# Antibody Fv variants against the potassium binding protein Kbp

The target was Kbp from Pseudomonadota: MGLLSFIKGVGEKVFGSSEAQAAPADQLKKEAEKHGLDVSGVDVKVDGDKVTVTGKALSQEEAEKIILAMGNTMGVSQIDNQLAVTKEAEASNFYTVKKGDTLWKIAEHEYGAAHGKDYNKIFEANKPMLSHPDKIYPGQVLRIPRSPAPKPPRPEATTGGGARRPVRGDDN

The starting design was an antibody Fv with heavy and light variable domains: VH: QVQLVQSGAEVKKPGASVKVSCKAFGYTFTGHIMHWVRQAPGQGLEWVGWIDPKDGDTRYAQKFQGRVTMTRDTSISTAYMELSRLRSDDTAVYYCARDVYIGGGLYLDYWGQGTMVTVSS VL: DIQMTQSPSSVSASVGDRVTIACQASQSAGDFVNWYQQRPGKAPQLLIYKASTLQSGVPSRFSGSGSGTDFTLTINSLQPEDFATYYCQQLVNFPYTFGGGTKLEIK

The two are predicted to dock like this:
Amino acid sequence: MGLLSFIKGVGEKVFGSSEAQAAPADQLKKEAEKHGLDVSGVDVKVDGDKVTVTGKALSQEEAEKIILAMGNTMGVSQIDNQLAVTKEAEASNFYTVKKGDTLWKIAEHEYGAAHGKDYNKIFEANKPMLSHPDKIYPGQVLRIPRSPAPKPPRPEATTGGGARRPVRGDDN
Amino acid sequence: QVQLVQSGAEVKKPGASVKVSCKAFGYTFTGHIMHWVRQAPGQGLEWVGWIDPKDGDTRYAQKFQGRVTMTRDTSISTAYMELSRLRSDDTAVYYCARDVYIGGGLYLDYWGQGTMVTVSS
Amino acid sequence: DIQMTQSPSSVSASVGDRVTIACQASQSAGDFVNWYQQRPGKAPQLLIYKASTLQSGVPSRFSGSGSGTDFTLTINSLQPEDFATYYCQQLVNFPYTFGGGTKLEIK
């Protein structure tokens, strides 16, 4: 996951946070725990408006939710996600909510014009931080699961010695 | 049984404010967003906005932005809508309605009985 | 704003008739359209949500269909209690606009 950017003056107000600086590490961990996320293996370091997160998470989904629960707090501009994940999975895209957005419009933007109806996939991917599909705000960062639209692997995985595997993605 | 009980009819002069209440019974008040919808005499339904009783968050139709304020008191399971700088065309029945989100569907399943607000000089 | 254009504005029909009420959205609403019944002097009541799903307790003579921009409410074999005003509502984007209503009157 690496570096993820947030809008510093936007997000949940937690104890010790301001528009200029993030909450202390223990308050960020409490914010994630408030959403039922397991941070027992997670270490947090705060430096002004920048946060570094290390340790372990059980899944890619859990790691991403932990990062968003902390990053969508007042005063955070960046999280360096260094979490090790036990169950590897494809990383989500991330989307910063714009003024006037709905989950329907975000689904159209991210999945294509015919896919506004798939906004429930986005809602479920951000649960329980999202409690209602209308409860989003400008500057909030959301997980956008990749649409499972399998494309055939490219048949021209080029010749070469040894076992070669196609890069994950849509190039085939 | 789910029930929404609204405050009684109001008569106001132009320029005044009105505050309508909606008391919820038979469900967890903080578990559902509350919508407000109005209906002018002989006219159709017009969406005003909603309040989330859990945290007090609101969304208003642009037409009402700056004149409407929605609040709640969770200790008595009551939502409020206040409309300021009243005009004669604000004369309407004001309804509260409970929101449900299930299976990707959003809908208003229970409505209050309505509160008539009359604005006349 | 998404405009919801409802037609007809009124219809006169007899008990036992089949009635179809149309609703058109100015932009695609997918299947996020609800239907409400309002009897005179009463609050609206939900009939159908997500274009075609009947609310619990709604008689099966009511049905909804459509997606995108064109939606219909159909009442098969009208009963005396069905004479009311019917409204569609889109739930795609704020404000959550209603159609202008269709008044169904007994002939």

The site on Kbp centered on a loop running from His132 to Ile136, together with the helical residues Trp104, Tyr119, Asn120 and Phe123. Residues are numbered sequentially along each chain, not by an antibody scheme. All structures and binding effects came from computation rather than measurement. Each variant was built on the best design so far, the incumbent, and compared with it.

(1) Heavy-chain Ile33, which lay in CDR-H1 against target His132 and Lys135, was mutated to Ser. The variant was flagged for a possible large loss of predicted affinity and was dropped. No reliable bound structure emerged. Serine is small and polar, so it probably could not cover the target loop as isoleucine had.

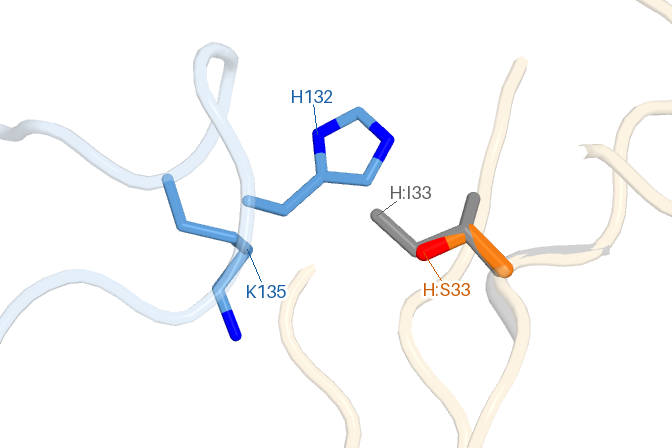
Heavy-chain Ile33 to Ser, laid onto the earlier pose near target His132 and Lys135, with the old side chain gray, the new one orange and target residues blue. The close-ups each come from a single predicted structure, whose polar contacts are dashed; only those that persist from model to model count as bonds in the text.

(2) This variant combined heavy-chain Arg59 to Lys in CDR-H2 with light-chain Tyr96 to Leu in CDR-L3. The arginine had hydrogen-bonded to the backbone of target Asp134 and Ile136, and the tyrosine to Asp134. The pair was predicted to be a major setback, and the incumbent stood. The binding geometry was uncertain. Lysine offers fewer hydrogen-bonding directions than arginine, and leucine's side chain offers none, so either mutation could have been responsible.

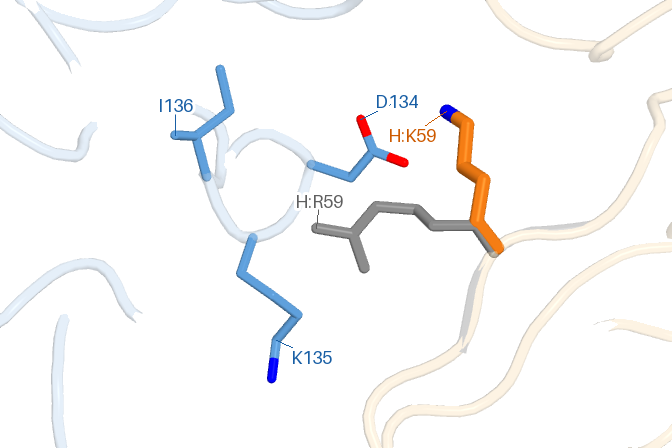
Heavy-chain Arg59 to Lys, laid onto the earlier pose beside target Asp134, Lys135 and Ile136.

(3) Heavy-chain Ile33 to Gln again replaced the side chain resting on target His132 and Lys135. Judged against the incumbent, it conferred greatly diminished predicted binding and was discarded. The Fv could not be placed with confidence. Since both a short and a long polar residue fared badly, hydrophobic character seemed to matter here.

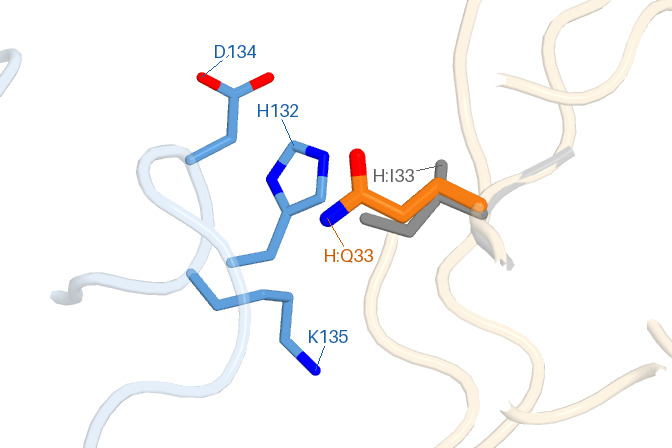
Heavy-chain Ile33 to Gln, superimposed on the earlier pose with target His132, Asp134 and Lys135.

(4) Light-chain Val92 to Ile and Phe94 to Tyr altered CDR-L3 residues that touched target Trp104 and Asp134, respectively. As modeled, the pair appeared to impair binding severely and was not kept. No dependable complex was available to explain why. Both mutations add a little bulk, which a close-fitting loop may not have accommodated.

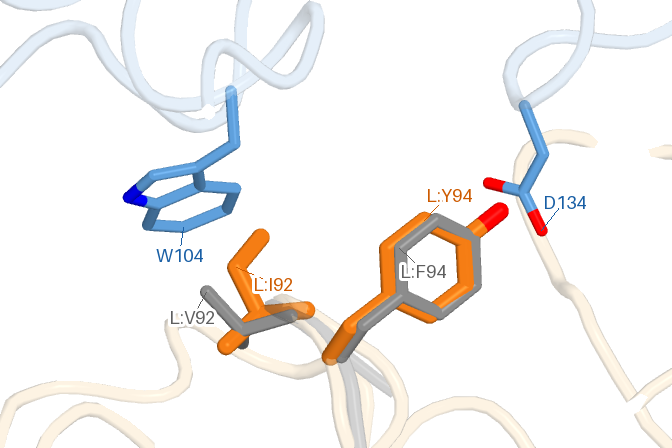
Light-chain Val92 to Ile and Phe94 to Tyr, laid onto the earlier pose near target Trp104 and Asp134.

(5) Heavy-chain Trp50 to Lys in CDR-H2 accompanied heavy-chain Tyr101 to Ile in CDR-H3. The tryptophan had lain against target Asp134 and Lys135 and hydrogen-bonded to Asp134. The tyrosine had contacted target Tyr119, Phe123 and Pro133 and hydrogen-bonded to Asn120. In this mutant, predicted binding was sharply diminished, and the starting design remained the incumbent. The bound arrangement was unresolved, but removing both aromatic side chains plausibly cost much of the contact surface.

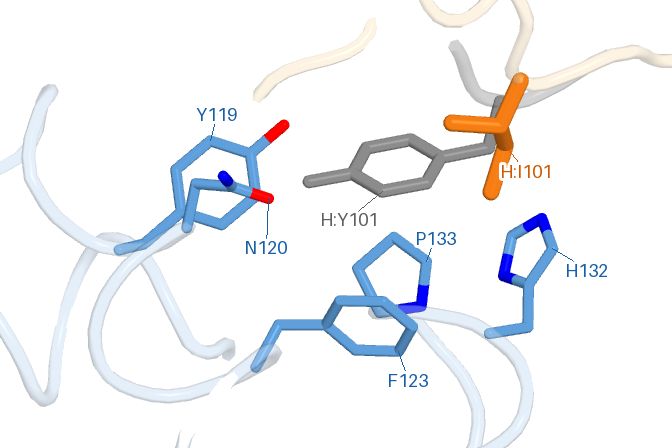
Heavy-chain Tyr101 to Ile, laid onto the earlier pose among target Tyr119, Asn120, Phe123 and Pro133.

(6) Light-chain Tyr96, the CDR-L3 hydrogen-bond partner of target Asp134, was mutated to Lys. The variant was flagged for a possible large gain in predicted affinity and became the incumbent. The lysine formed a salt bridge with Asp134, and the Fv shifted on the target. As the only mutation, it could be credited with the gain, probably because a positive amine complemented the carboxylate better than a neutral hydroxyl did.

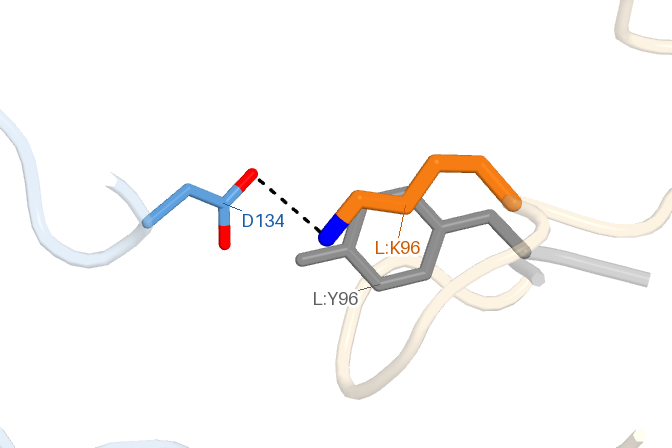
Light-chain Tyr96 to Lys beside target Asp134.

(7) The heavy-chain mutations Asp55 to Gln in CDR-H2 and Gly104 to Tyr in CDR-H3 were made together. The aspartate had formed a salt bridge with target Lys135, and the glycine backbone a hydrogen bond with target Tyr119. For predicted binding this was likely a wash, so neither was retained. The glutamine hydrogen-bonded to Lys135, while the tyrosine kept the backbone bond, contacted target Asn120 and Glu124, and hydrogen-bonded to the latter. These additions may have been offset by the lost salt bridge and by heavy-chain Trp50 no longer resting on target Lys135.

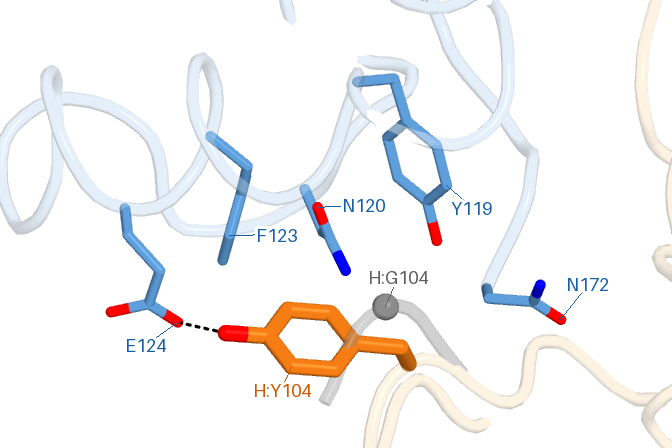
Heavy-chain Gly104 to Tyr near target Tyr119, Asn120, Phe123 and Glu124.

(8) The heavy chain received Asp57 to Ile in CDR-H2, plus Tyr101 to Asn, Gly104 to Ser and Leu106 to Pro in CDR-H3. The aspartate, tyrosine and glycine had hydrogen-bonded to target Tyr137, Asn120 and Tyr119, respectively. The tyrosine had also covered target Tyr119, Phe123 and Pro133, and the leucine His132. Relative to the incumbent, the set conferred much weaker computed binding and was rejected. In a shifted pose, the asparagine bonded to the target Ser131 backbone and touched His132 and Pro133, and the proline still met His132. The isoleucine and serine found no lasting partner. Lost aromatic packing and lost hydrogen bonds may both have contributed.

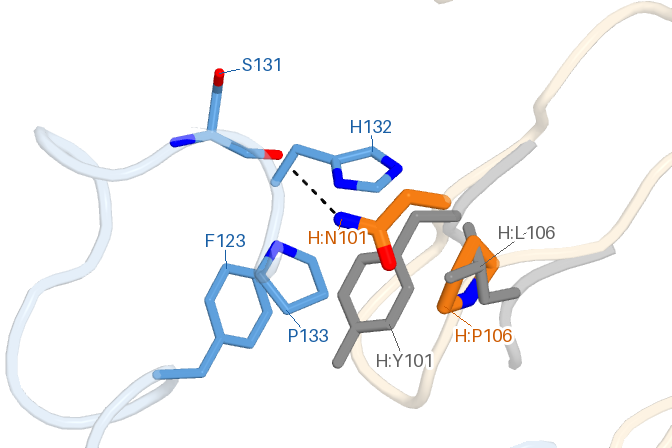
Heavy-chain Tyr101 to Asn and Leu106 to Pro near target Phe123, Ser131, His132 and Pro133, with the old binder laid onto the new pose.

(9) Heavy-chain Asp55 to Arg and Tyr101 to Ile were combined with light-chain Ser28 to Gly in CDR-L1 and Phe94 to Tyr. The heavy-chain residues had engaged target Lys135 and the patch around Phe123, while the serine had grazed target Trp104 and the phenylalanine had contacted Asp134. In the model, the combination appeared to impair binding greatly, and it was set aside. The arginine reached target Glu12 in a salt bridge but sat close to Lys135, probably causing repulsion. The isoleucine touched target Phe123, His132 and Pro133 but not Tyr119 or Asn120, and heavy-chain Asp99 stopped packing against target His132. Contacts at both light-chain positions were unchanged.

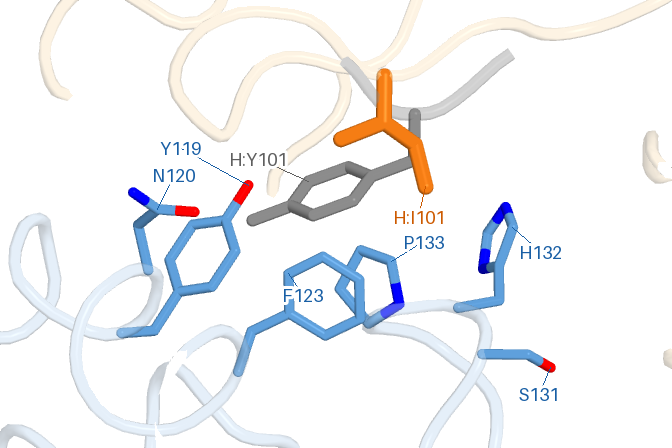
Heavy-chain Tyr101 to Ile with target Tyr119, Asn120, Phe123, His132 and Pro133.

(10) This variant carried heavy-chain Ile33 to Val, Asp99 to Glu and Tyr101 to Pro, with light-chain Asp31 to Asn. The isoleucine had contacted target His132 and Lys135, Asp99 in CDR-H3 had hydrogen-bonded to that histidine, and the tyrosine had covered the target's Phe123 patch. The light-chain aspartate had only brushed target Trp104. The mutant's expected binding was diminished, and the incumbent was kept. The pose moved, with the glutamate preserving the His132 bond and heavy-chain Ile102 gaining contact there. However, the valine scarcely reached His132, and neither proline nor asparagine held a contact, suggesting a net loss of packing.

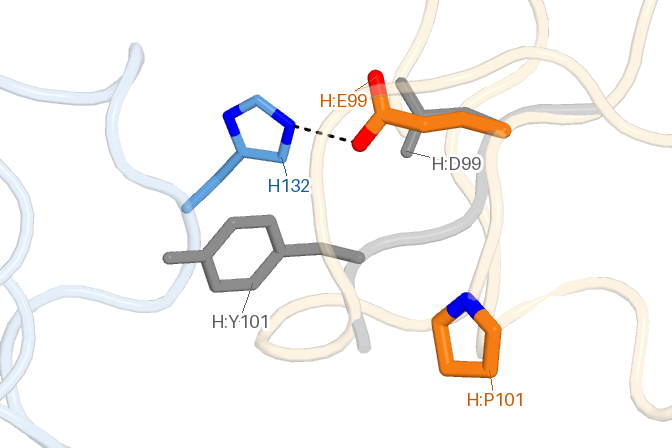
Heavy-chain Tyr101 to Pro and Asp99 to Glu near target His132, with the old binder laid onto the new pose.

(11) Heavy-chain Trp50 to Pro and Asp99 to Ile replaced side chains that packed against and hydrogen-bonded to target Asp134 and His132, respectively. The prediction flagged a possible large affinity loss, and the variant was dropped. It yielded no trustworthy pose. Neither new side chain could supply those bonds, and proline might also have distorted the backbone.

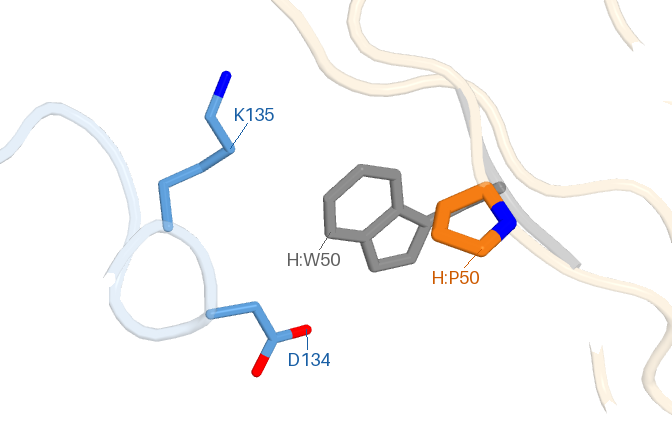
Heavy-chain Trp50 to Pro, laid onto the earlier pose beside target Asp134 and Lys135.

(12) Heavy-chain Ile33 to Leu was paired with heavy-chain Gly103 to Asp in CDR-H3. The isoleucine had touched target His132 and Lys135, whereas the glycine had no persistent partner. By computation the pair was likely an improvement, and both mutations were carried forward. The leucine contacted only His132, the new aspartate held no target contact, and heavy-chain Asp99 lost its packing against that histidine. The contacts did not explain the gain, and neither mutation was tested alone.

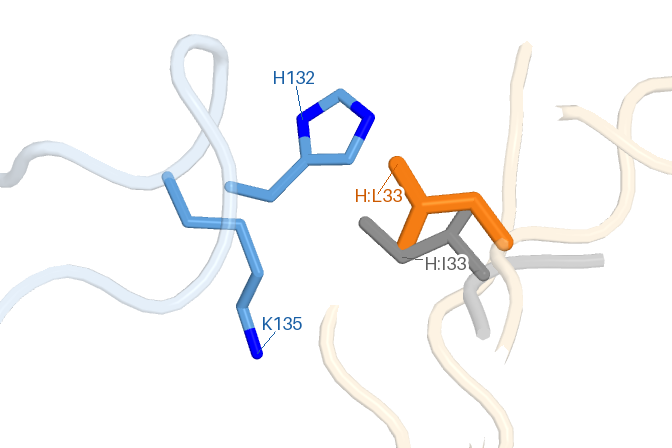
Heavy-chain Ile33 to Leu beside target His132 and Lys135.

(13) Light-chain Gly30, which skimmed target Trp104 and Lys117 from CDR-L1, was mutated to Met. Judged against the incumbent, it conferred essentially no change in predicted binding and was not adopted. The methionine lay against target Trp104 and Gly116, and heavy-chain Asp99 regained its packing with target His132. The cost of ordering a flexible side chain may have canceled the added contact.

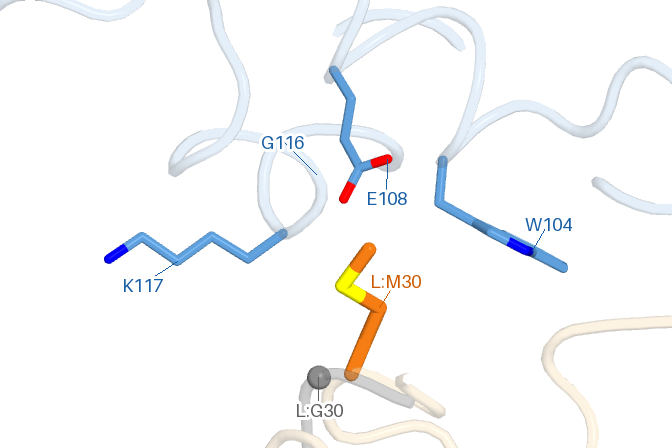
Light-chain Gly30 to Met near target Trp104, Gly116 and Lys117, with the old binder laid onto the new pose.

(14) Heavy-chain Tyr101 to Phe was introduced with light-chain Ala29 to Ile and Phe32 to Gln in CDR-L1 and Leu91 to Met in CDR-L3. In the incumbent, the tyrosine hydrogen-bonded to target Asn120 and contacted Phe123 and Pro133, and light-chain Phe32 lay against target Trp104, Lys117 and Tyr119. The alanine and leucine only grazed target Trp104 and Asp134, respectively. As modeled, the set appeared to enhance binding, and it became the incumbent. Heavy-chain Phe101 covered target Tyr119, Phe123 and Pro133, suggesting that the ring mattered more than the hydroxyl. The glutamine contacted target Trp104 and Tyr119 and hydrogen-bonded to the latter, and light-chain Asn93 gained contact with target Lys105. The isoleucine and methionine stayed marginal, although no mutation could be credited individually.

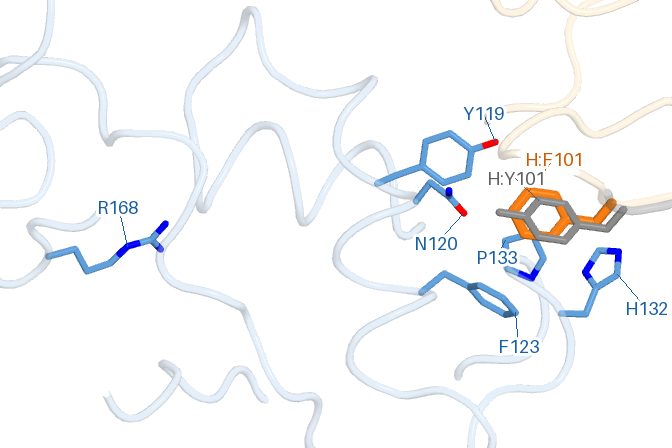
Heavy-chain Tyr101 to Phe among target Tyr119, Asn120, Phe123 and Pro133.

(15) Heavy-chain Leu33 to Asp and Arg59 to Asn replaced a residue resting on target His132 and one bonded to the target Ile136 backbone. In this mutant, computed binding was greatly diminished, and neither change was kept. The aspartate contacted and hydrogen-bonded to His132, but the shorter asparagine lost hold of the target. The new bond apparently did not repay that loss and the probable cost of putting a charge in a hydrophobic position.

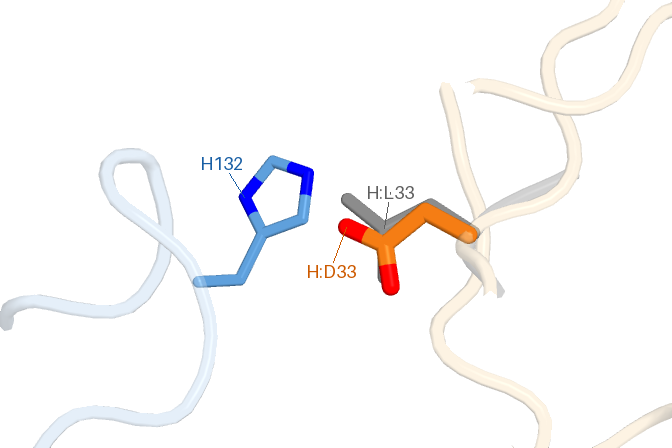
Heavy-chain Leu33 to Asp beside target His132.

(16) Light-chain Val92 to Leu and Lys96 to Ile changed a neighbor of target Trp104 and the salt-bridge partner of target Asp134. The variant was likely a major setback for predicted binding, and the incumbent stood. The leucine reached target Tyr119 as well as Trp104, but the isoleucine made no stable contact. Hydrogen bonds from heavy-chain Trp50 to target Asp134 and from light-chain Gln32 to target Tyr119 also disappeared. Given variant 6, the lost salt bridge was a probable cause, though the leucine may have contributed.

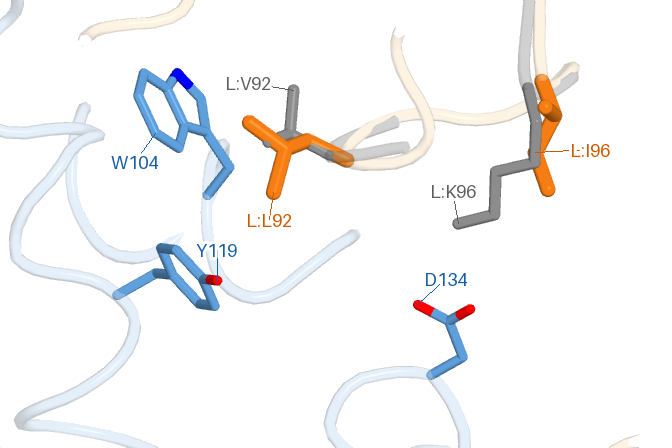
Light-chain Val92 to Leu and Lys96 to Ile with target Trp104, Tyr119 and Asp134.

The best design overall was variant 14: VH: QVQLVQSGAEVKKPGASVKVSCKAFGYTFTGHLMHWVRQAPGQGLEWVGWIDPKDGDTRYAQKFQGRVTMTRDTSISTAYMELSRLRSDDTAVYYCARDVFIDGGLYLDYWGQGTMVTVSS VL: DIQMTQSPSSVSASVGDRVTIACQASQSIGDQVNWYQQRPGKAPQLLIYKASTLQSGVPSRFSGSGSGTDFTLTINSLQPEDFATYYCQQMVNFPKTFGGGTKLEIK

It ranked far above the start in predicted binding. It carried light-chain Lys96 from variant 6, heavy-chain Leu33 and Asp103 from variant 12, and heavy-chain Phe101 with light-chain Ile29, Gln32 and Met91 from variant 14.

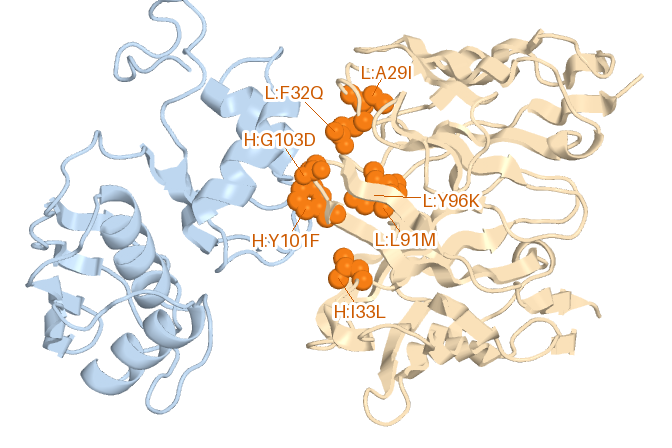
The whole final complex, with Kbp pale blue, the Fv pale orange and side chains that differ from the start as orange spheres.

The predictions favored a binder that complemented the charges on the target loop. Target Asp134 was best served by a positive lysine at light-chain position 96, alongside heavy-chain Trp50 and light-chain Phe94. Target Lys135 paired with acidic heavy-chain Asp52, Asp55 and Asp57, while the long heavy-chain Arg59 reached the loop's backbone. At target His132, the favored arrangement was leucine or isoleucine at heavy-chain position 33, with heavy-chain Leu106 packing nearby and Asp99 supplying a hydrogen bond. Target Tyr119, Phe123 and Pro133 suited an aromatic ring at heavy-chain position 101, and light-chain Gln32 and Val92 covered target Trp104.

The predictions disfavored polar residues at heavy-chain position 33. On the less certain evidence of combined mutations, they also disfavored losing the rings at heavy-chain positions 50 and 101, placing a positive charge beside target Lys135, enlarging light-chain residues 92 and 94, and facing target Asp134 with an aliphatic residue at light-chain position 96.